The target was bacterial small ribosomal subunit protein bS20.

Target sequence: MAHSKSAKKRIRQNEKRRLHNKALRSAAKTAIKKVMSAIEEGNLEEAKKLLPYAQKKIDKACKRNVIHKNNGARKKSRLYRLVQSISESKEES

Starting minibinder: SEEEERRRRSRERYKRFFKRLIRRNMKIIKSIDREMLRVLKLAIVWIAVGMAIEAGDDGDDDAIDFDDLLDLIEEGLEELEREYDRLRDEQ

Backbone model:
Amino acid sequence: MAHSKSAKKRIRQNEKRRLHNKALRSAAKTAIKKVMSAIEEGNLEEAKKLLPYAQKKIDKACKRNVIHKNNGARKKSRLYRLVQSISESKEES
Amino acid sequence: SEEEERRRRSRERYKRFFKRLIRRNMKIIKSIDREMLRVLKLAIVWIAVGMAIEAGDDGDDDAIDFDDLLDLIEEGLEELEREYDRLRDEQ
Repeated sequence: MAHSKSAKKRIRQNEKRRLHNKALRSAAKTAIKKVMSAIEEGNLEEAKKLLPYAQKKIDKACKRNVIHKNNGARKKSRLYRLVQSISESKEES
Repeated sequence: SEEEERRRRSRERYKRFFKRLIRRNMKIIKSIDREMLRVLKLAIVWIAVGMAIEAGDDGDDDAIDFDDLLDLIEEGLEELEREYDRLRDEQ
């Protein structure tokens, strides 16, 4: 029974996906720790420098559906609208 | 149901942690301007989202629902901004 080529391919693809998602989560965790440490030290200038990096890593982890297990595309849009509104709360109008 | 109770327990656990995070950041807002408040708010968002990612990865049945997470974040940021505005009005 040469039954497992399709199953073997599926297992390999799943393992590759799992390892990639783990790497993304690890990068996001590291970025979060750096931002959290800067805030705890009262160094908001350093937190400001780290935010684009942390956002990038966390956004990548979100795209790879780590959170997606429990949420649809609408919930991701809600997060990004929140982030956008904070970033654009400029109004010197 | 047991599903509703598990979801409720997960939300309460993250709610306690998130409230602690917000409270720690309340002491910082006395000394920062509006630009730095924006930085702080963004940091809080990404910290909270990152915690949800970490919990979900461990296969933890207690992972917070994403809508519940966003509700907590919005609540906390509104509280932070209200306190910031209050402090500015007292100056």

Every structure here was computed, and every effect on binding was judged from the predicted interface rather than measured.

## Design 1: I53E + D57E + L77I

Variant I53E + D57E + L77I was predicted to bind less well than the starting design, which remained the incumbent. Binder I53 in helix 2 had rested against target R25, V66 and I67, whereas E53 lay by A61 and R64. Binder E57 exchanged a salt bridge to target R25 for one to R64 and hydrogen-bonded to N21, while binder I77 met target I86. Putting a charge into a largely hydrophobic contact at 53 was a plausible cost, though not an isolated one.

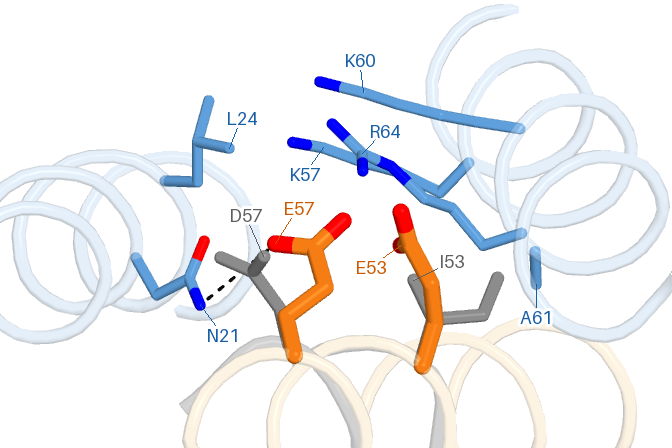
Binder I53E and D57E near target N21, A61 and R64, with old side chains in gray laid onto the new pose, new ones in orange and target residues in blue. The close-ups each come from a single predicted structure, whose polar contacts are dashed; the description keeps to bonds found in a majority of the models.

## Design 2: R38Q + V49F + L70Y

Following R38Q + V49F + L70Y, predicted affinity fell below the incumbent's. Binder Q38 touched target S89 instead of I86 and S87. Binder F49 additionally reached target C62, and binder Y70 hydrogen-bonded to the target K75 backbone. However, binder I53, F66 and E74 lost contact with target I67, L79 and L82, respectively, so the larger rings may have disturbed neighboring packing.

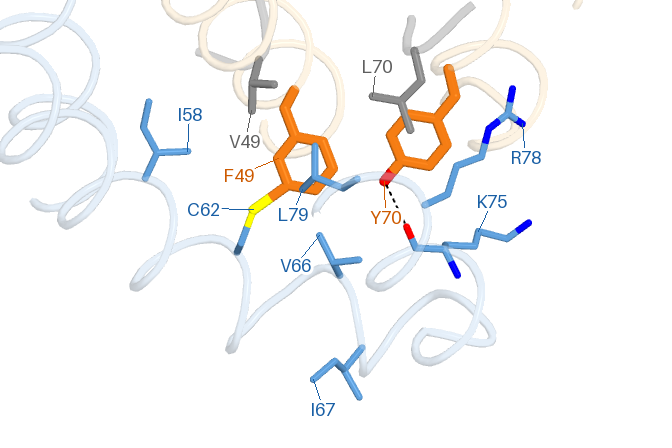
Binder L70Y and V49F among target I58, C62, K75, R78 and L79.

## Design 3: I32M + M36H + W46S

I32M + M36H + W46S left the modelled hold on the target looser than the incumbent's. Binder W46 in helix 2 had spanned target Q55, I58 and V83, but serine reached only A54. The pose shifted, with binder M32 and H36 both meeting target I39. Losing the broad indole surface seemed the likeliest cause, although the other substitutions could have contributed.

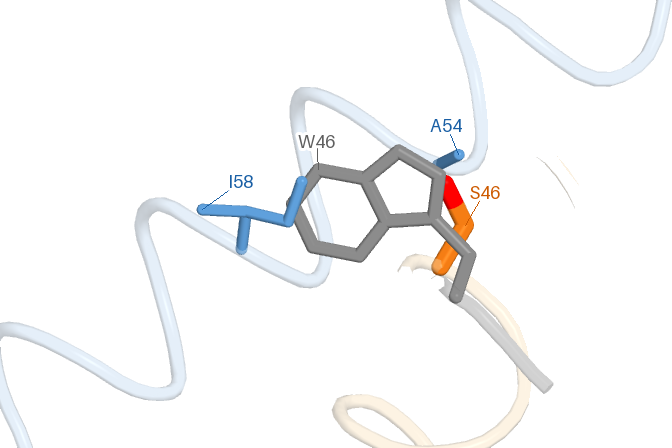
Binder W46S beside target A54 and I58, with the old binder laid onto the new pose.

## Design 4: N25Y

With N25Y, affinity was expected to increase, and this design became the incumbent. The binder's asparagine in helix 1 had only grazed target I39, whereas tyrosine settled against it. Binder R38 also gained a hydrogen bond to the target I86 backbone and binder I53 reached target C62, while binder V39 left target A47. The benefit may have come from covering a hydrophobic side chain, from these adjustments elsewhere, or both.

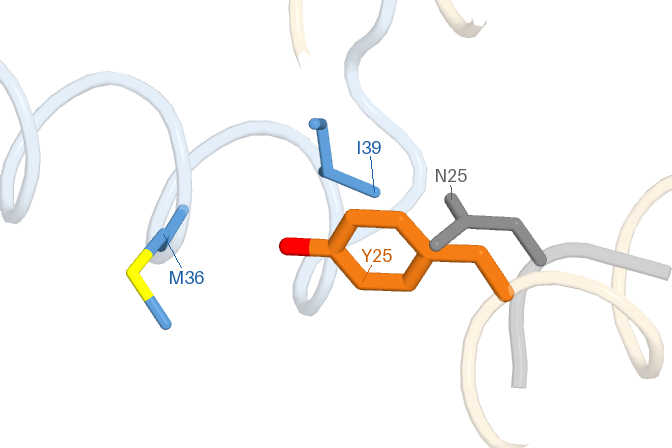
Binder N25Y next to target M36 and I39.

## Design 5: Y25F + V49A + E54Q

Variant Y25F + V49A + E54Q behaved in the prediction as a poorer binder than the incumbent. The three binder positions kept their respective target partners, I39, L79 and K29, but neutral Q54 could not retain the salt bridge. Binder W46 lost target L79, and binder R38 lost its hydrogen bond. Thinner packing around target L79 was one possible explanation.

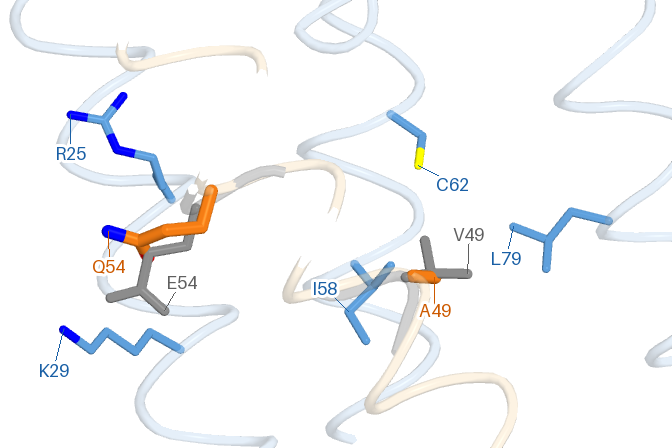
Binder V49A and E54Q with target K29, I58 and L79.

## Design 6: M36F + W46F + A63E

Relative to the incumbent, computed affinity decreased after M36F + W46F + A63E. Binder F46 kept target Q55, I58 and V83 and added L51, but no longer reached L79 or Y80. Binder F36 stayed on target L44, and E63 in the binder's loop found no stable partner. This suggested, without isolating the effect, that a smaller aromatic could not fully replace tryptophan.

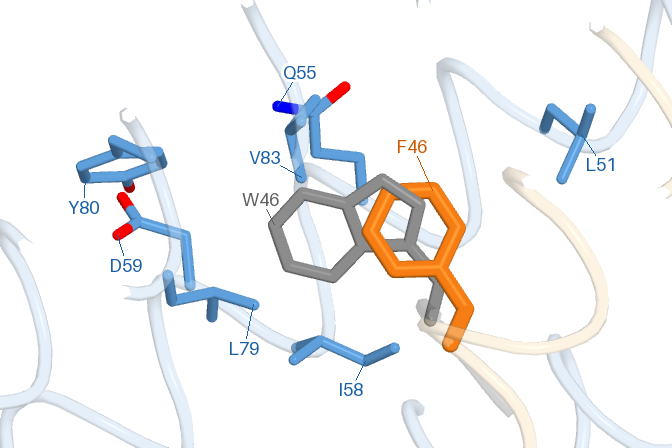
Binder W46F among target L51, Q55, I58, L79, Y80 and V83.

## Design 7: R38E

R38E loosened the predicted grip compared with the incumbent. Binder R38, early in helix 2, had lain along target I86, S87 and K90 and hydrogen-bonded to the I86 backbone. Glutamate kept only the packing against I86. It is shorter and cannot donate a hydrogen bond to a carbonyl, so reach and donor chemistry probably mattered more than a charge complementary to target K90.

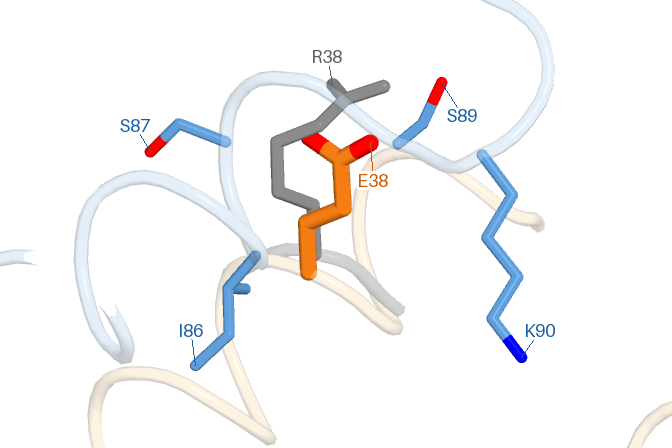
Binder R38E alongside target I86, S87, S89 and K90.

## Design 8: D57R + E74P + L77Y

With D57R + E74P + L77Y, affinity was expected to drop far below the incumbent's. The complex could not be placed reliably, so the new contacts were unknown. Binder D57 and E74 had formed salt bridges with target R25 and R78, respectively. Arginine at 57 risked charge repulsion, and proline at 74 both removed an acid and could have distorted binder helix 3.

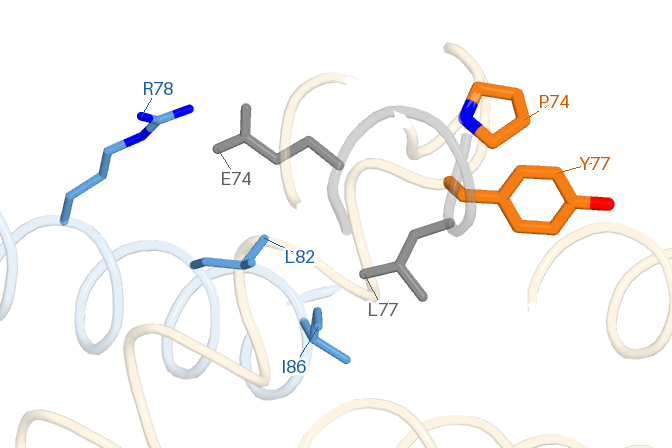
Binder E74P and L77Y laid onto the earlier design's pose, near target R78, L82 and I86.

## Design 9: I64T

Variant I64T was modelled as a severely compromised binder next to the incumbent. Neither side chain at this binder loop position made lasting contact with the target. Yet the pose moved: binder W46 lost target L79, and binder V45 came against target L79, V83 and L82. Direct contacts did not explain the loss. Isoleucine may have helped hold binder helices 2 and 3 in position.

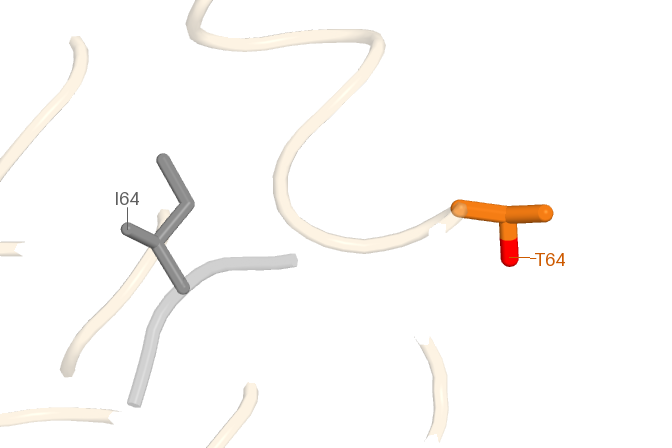
Binder I64T, with the old binder laid onto the new pose and no target residue near enough to draw.

## Design 10: L21Y + G50S + F66Q

Predicted affinity after L21Y + G50S + F66Q fell sharply from the incumbent's. Binder F66 in helix 3 had contacted target V66, K75 and L79, while glutamine met only H68. Binder Y21 had no steady partner, and binder S50 brushed target R25 rather than I32 and I58. In the shifted pose, binder W46 lost target Q55 and L79. Removing the ring at 66 or crowding the space left by glycine could each have unseated helix 2.

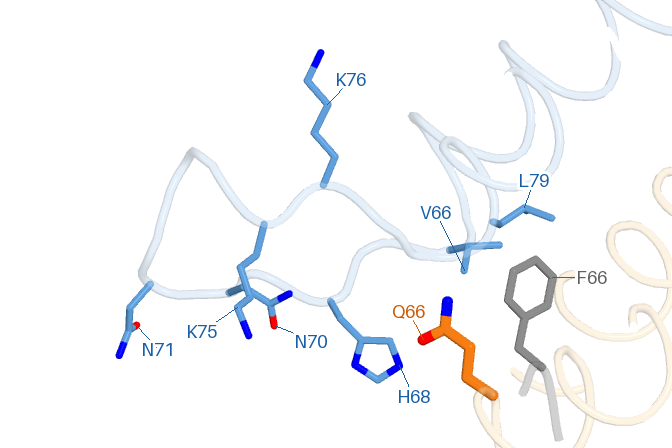
Binder F66Q near target V66, H68, K75 and L79.

## Design 11: M51R

M51R made the computed hold weaker than the incumbent's. Binder M51 in helix 2 had lightly touched target I32 and M36, and arginine made no consistent contact. Binder Y25 and L40 both lost target I39, although binder M36 picked it up. A charged group probably suited this hydrophobic edge poorly and prompted the rearrangement.

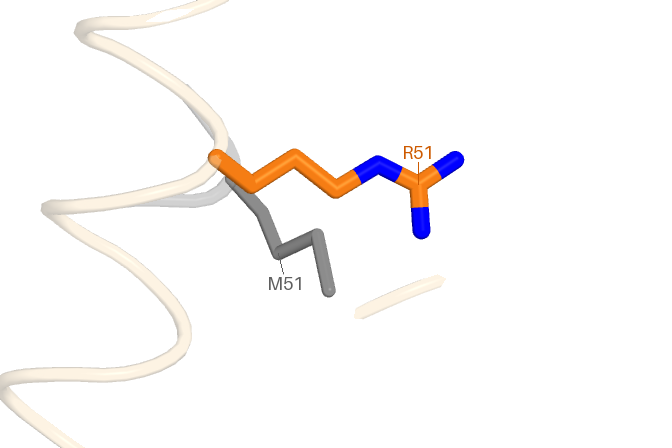
Binder M51R, with the old binder overlaid on the new pose and no target residue within drawing range.

## Design 12: V45Y

In the case of V45Y, a large decrease in affinity from the incumbent was predicted. Binder V45 in helix 2 had only skimmed target L79, L82, V83 and I86. Tyrosine pressed against them all and hydrogen-bonded to the L79 backbone, but binder L42 lost target V83 and binder R38 lost its hydrogen bond. The ring may have acted as a wedge in a space better suited to a small side chain.

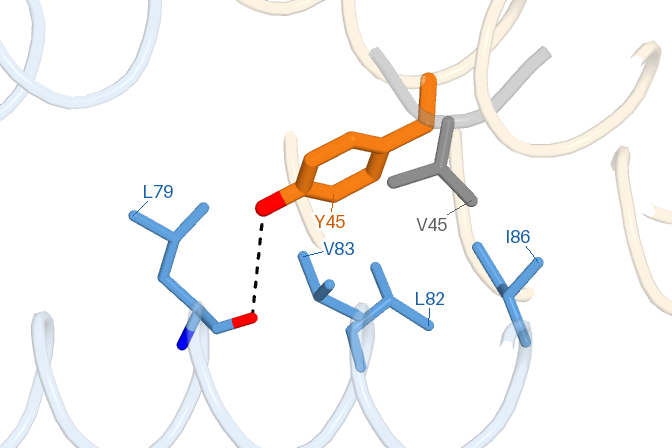
Binder V45Y facing target L79, L82, V83 and I86.

## Design 13: L70I

Variant L70I was predicted to bind about as well as the incumbent and was not carried forward. Both side chains at this position in binder helix 3 lay against target R78 and L79. The site apparently tolerated different branching when size and hydrophobicity were preserved.

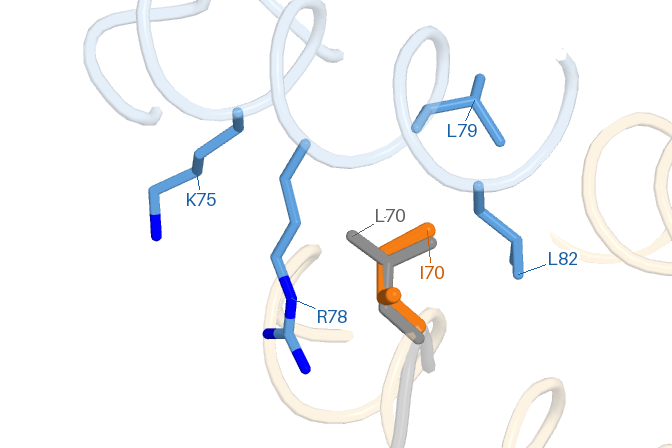
Binder L70I beside target K75, R78, L79 and L82.

## Design 14: K30A + E54V + D57M

Following K30A + E54V + D57M, predicted affinity rose, and all three joined N25Y in the new incumbent. Binder V54 and M57, late in helix 2, gave up salt bridges to target K29 and R25. Instead, valine lay against target R25 and K29, and methionine stretched across target N21, L24, R25 and A61. Binder position 30 still had no stable contact, while binder I47, M51 and I53 gained packing.

Arginine and lysine have long hydrocarbon stems, and covering these may have been worth more than exposed ion pairs. No single substitution could be given the credit.

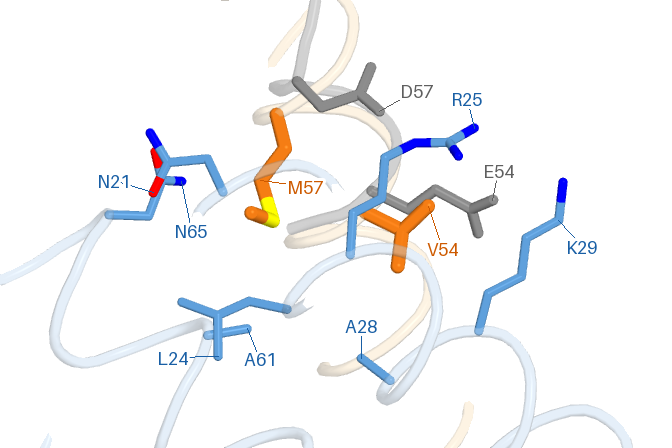
Binder D57M and E54V with target N21, L24, R25, K29 and A61.

## Design 15: Y25T + M36Q + D60S

Y25T + M36Q + D60S left the modelled hold about as it was, so the incumbent stayed. Binder T25 only grazed target I39, binder Q36 kept the contact with target L44, and binder loop position 60 remained without a steady partner. Binder D58 also stopped packing against target R25. Tyrosine at 25 thus appeared dispensable in this background, unless the other substitutions compensated.

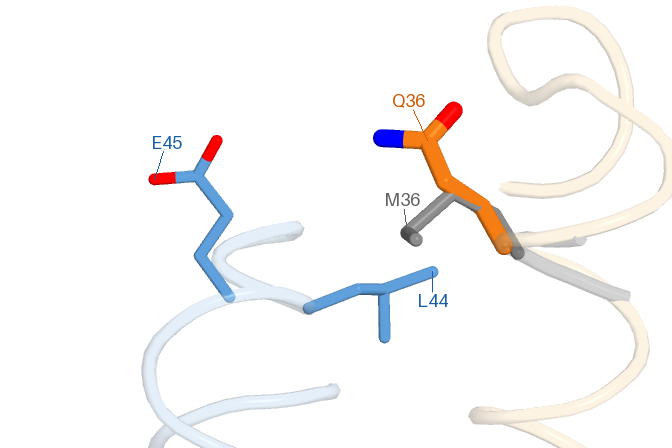
Binder M36Q next to target L44 and E45.

## Design 16: V45T + I47V + M57I

With V45T + I47V + M57I, affinity was expected to decline from the incumbent's. Binder V45 had rested on target L82, which the more polar threonine scarcely reached. Binder V47 retained target I32, V35 and M36. Binder I57 kept target R25 and A61 and added N65, but lost N21 and L24. Poorer packing at 45 and shorter reach at 57 were both plausible costs.

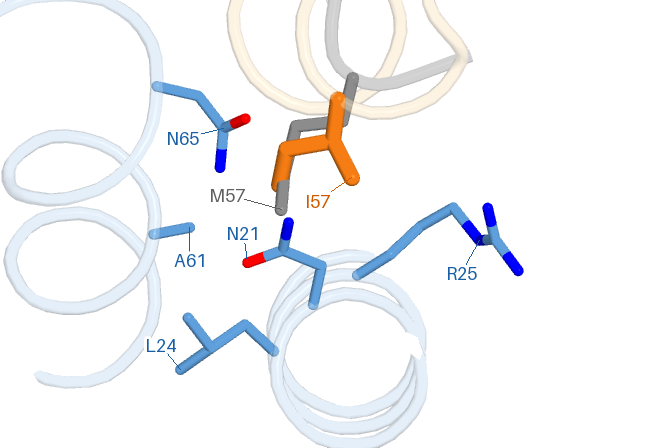
Binder M57I among target N21, L24, R25, A61 and N65.

## Design 17: L40V + M57Y + D67A

Variant L40V + M57Y + D67A came out as a weaker predicted binder than the incumbent. Binder D67 in helix 3 had formed salt bridges with target R74 and R78, which alanine could not make. Binder Y57 gained a hydrogen bond to the target A61 backbone but lost L24, and binder V40 touched target L44 instead of I39. Removing an acid from a basic patch probably hurt, though its share was unresolved.

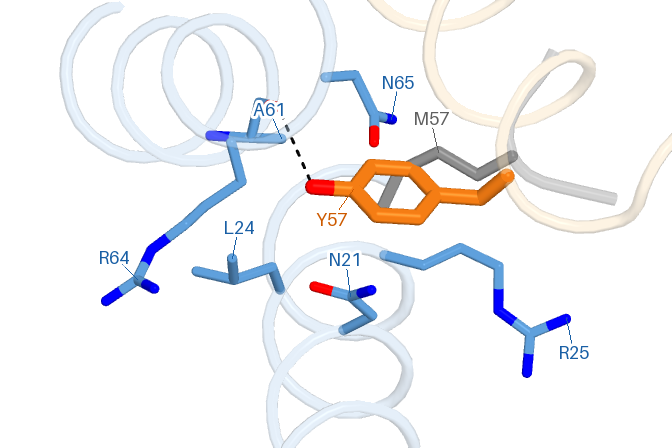
Binder M57Y near target N21, L24, R25, A61 and N65.

## Design 18: L40F

L40F left the predicted grip looser, and the incumbent was kept. Leucine and phenylalanine at this position in binder helix 2 both contacted target I39, and binder Y25, L42 and A43 even gained contacts. The contacts therefore did not account for the result, although the rigid ring may have fitted with some strain.

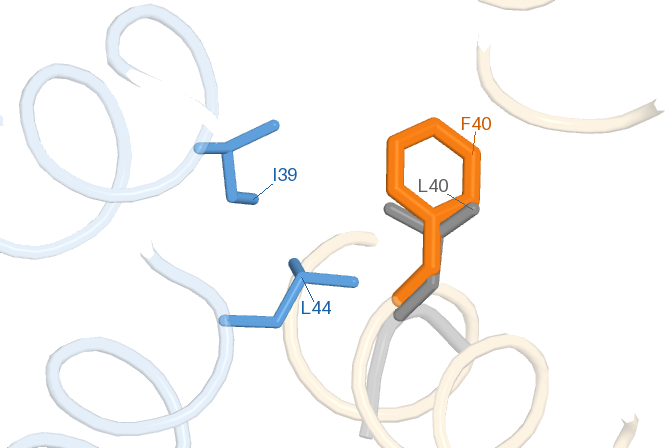
Binder L40F beside target I39 and L44.

## The final design and what the target favored

The best design overall was design 14, carrying N25Y + K30A + E54V + D57M. It was predicted to bind far better than the start, with a confidently modelled interface.

Final sequence: SEEEERRRRSRERYKRFFKRLIRRYMKIIASIDREMLRVLKLAIVWIAVGMAIVAGMDGDDDAIDFDDLLDLIEEGLEELEREYDRLRDEQ

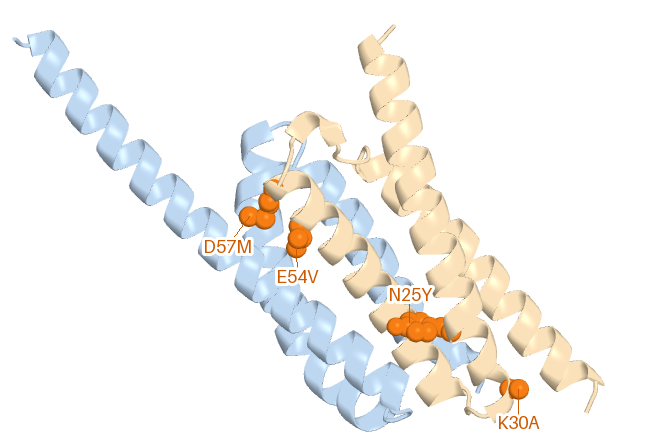
The whole final complex, with the target pale blue, the binder pale orange and side chains that differ from the start as orange spheres.

The predictions favored a hydrophobic face along binder helix 2, centered on W46 against target Q55, I58, L79, Y80 and V83. Around it, the binder did best with aliphatic L40, L42, I47, M51 and I53, and small V45, V49 and G50. One end favored arginine over glutamate at binder 38, near target I86. The other favored nonpolar binder V54 and M57 over the original acids, despite the positive charges of target R25 and K29. Several of these preferences rested only on combined substitutions, and binder L42 was never varied.

On binder helix 3, the favored arrangement kept F66 and either leucine or isoleucine at 70 against target L79, with binder acids D67, D71 and E74 around target R78. On helix 1, tyrosine at binder 25 improved on asparagine beside target I39, though threonine was tolerated in one combination.

The predictions argued against aromatic bulk at binder 40 and especially 45, arginine at 51, and threonine in place of loop residue I64, even though it had no steady target contact. Less directly, they also disfavored shrinking binder W46, putting a charge at 53, making 66 polar or placing proline in helix 3.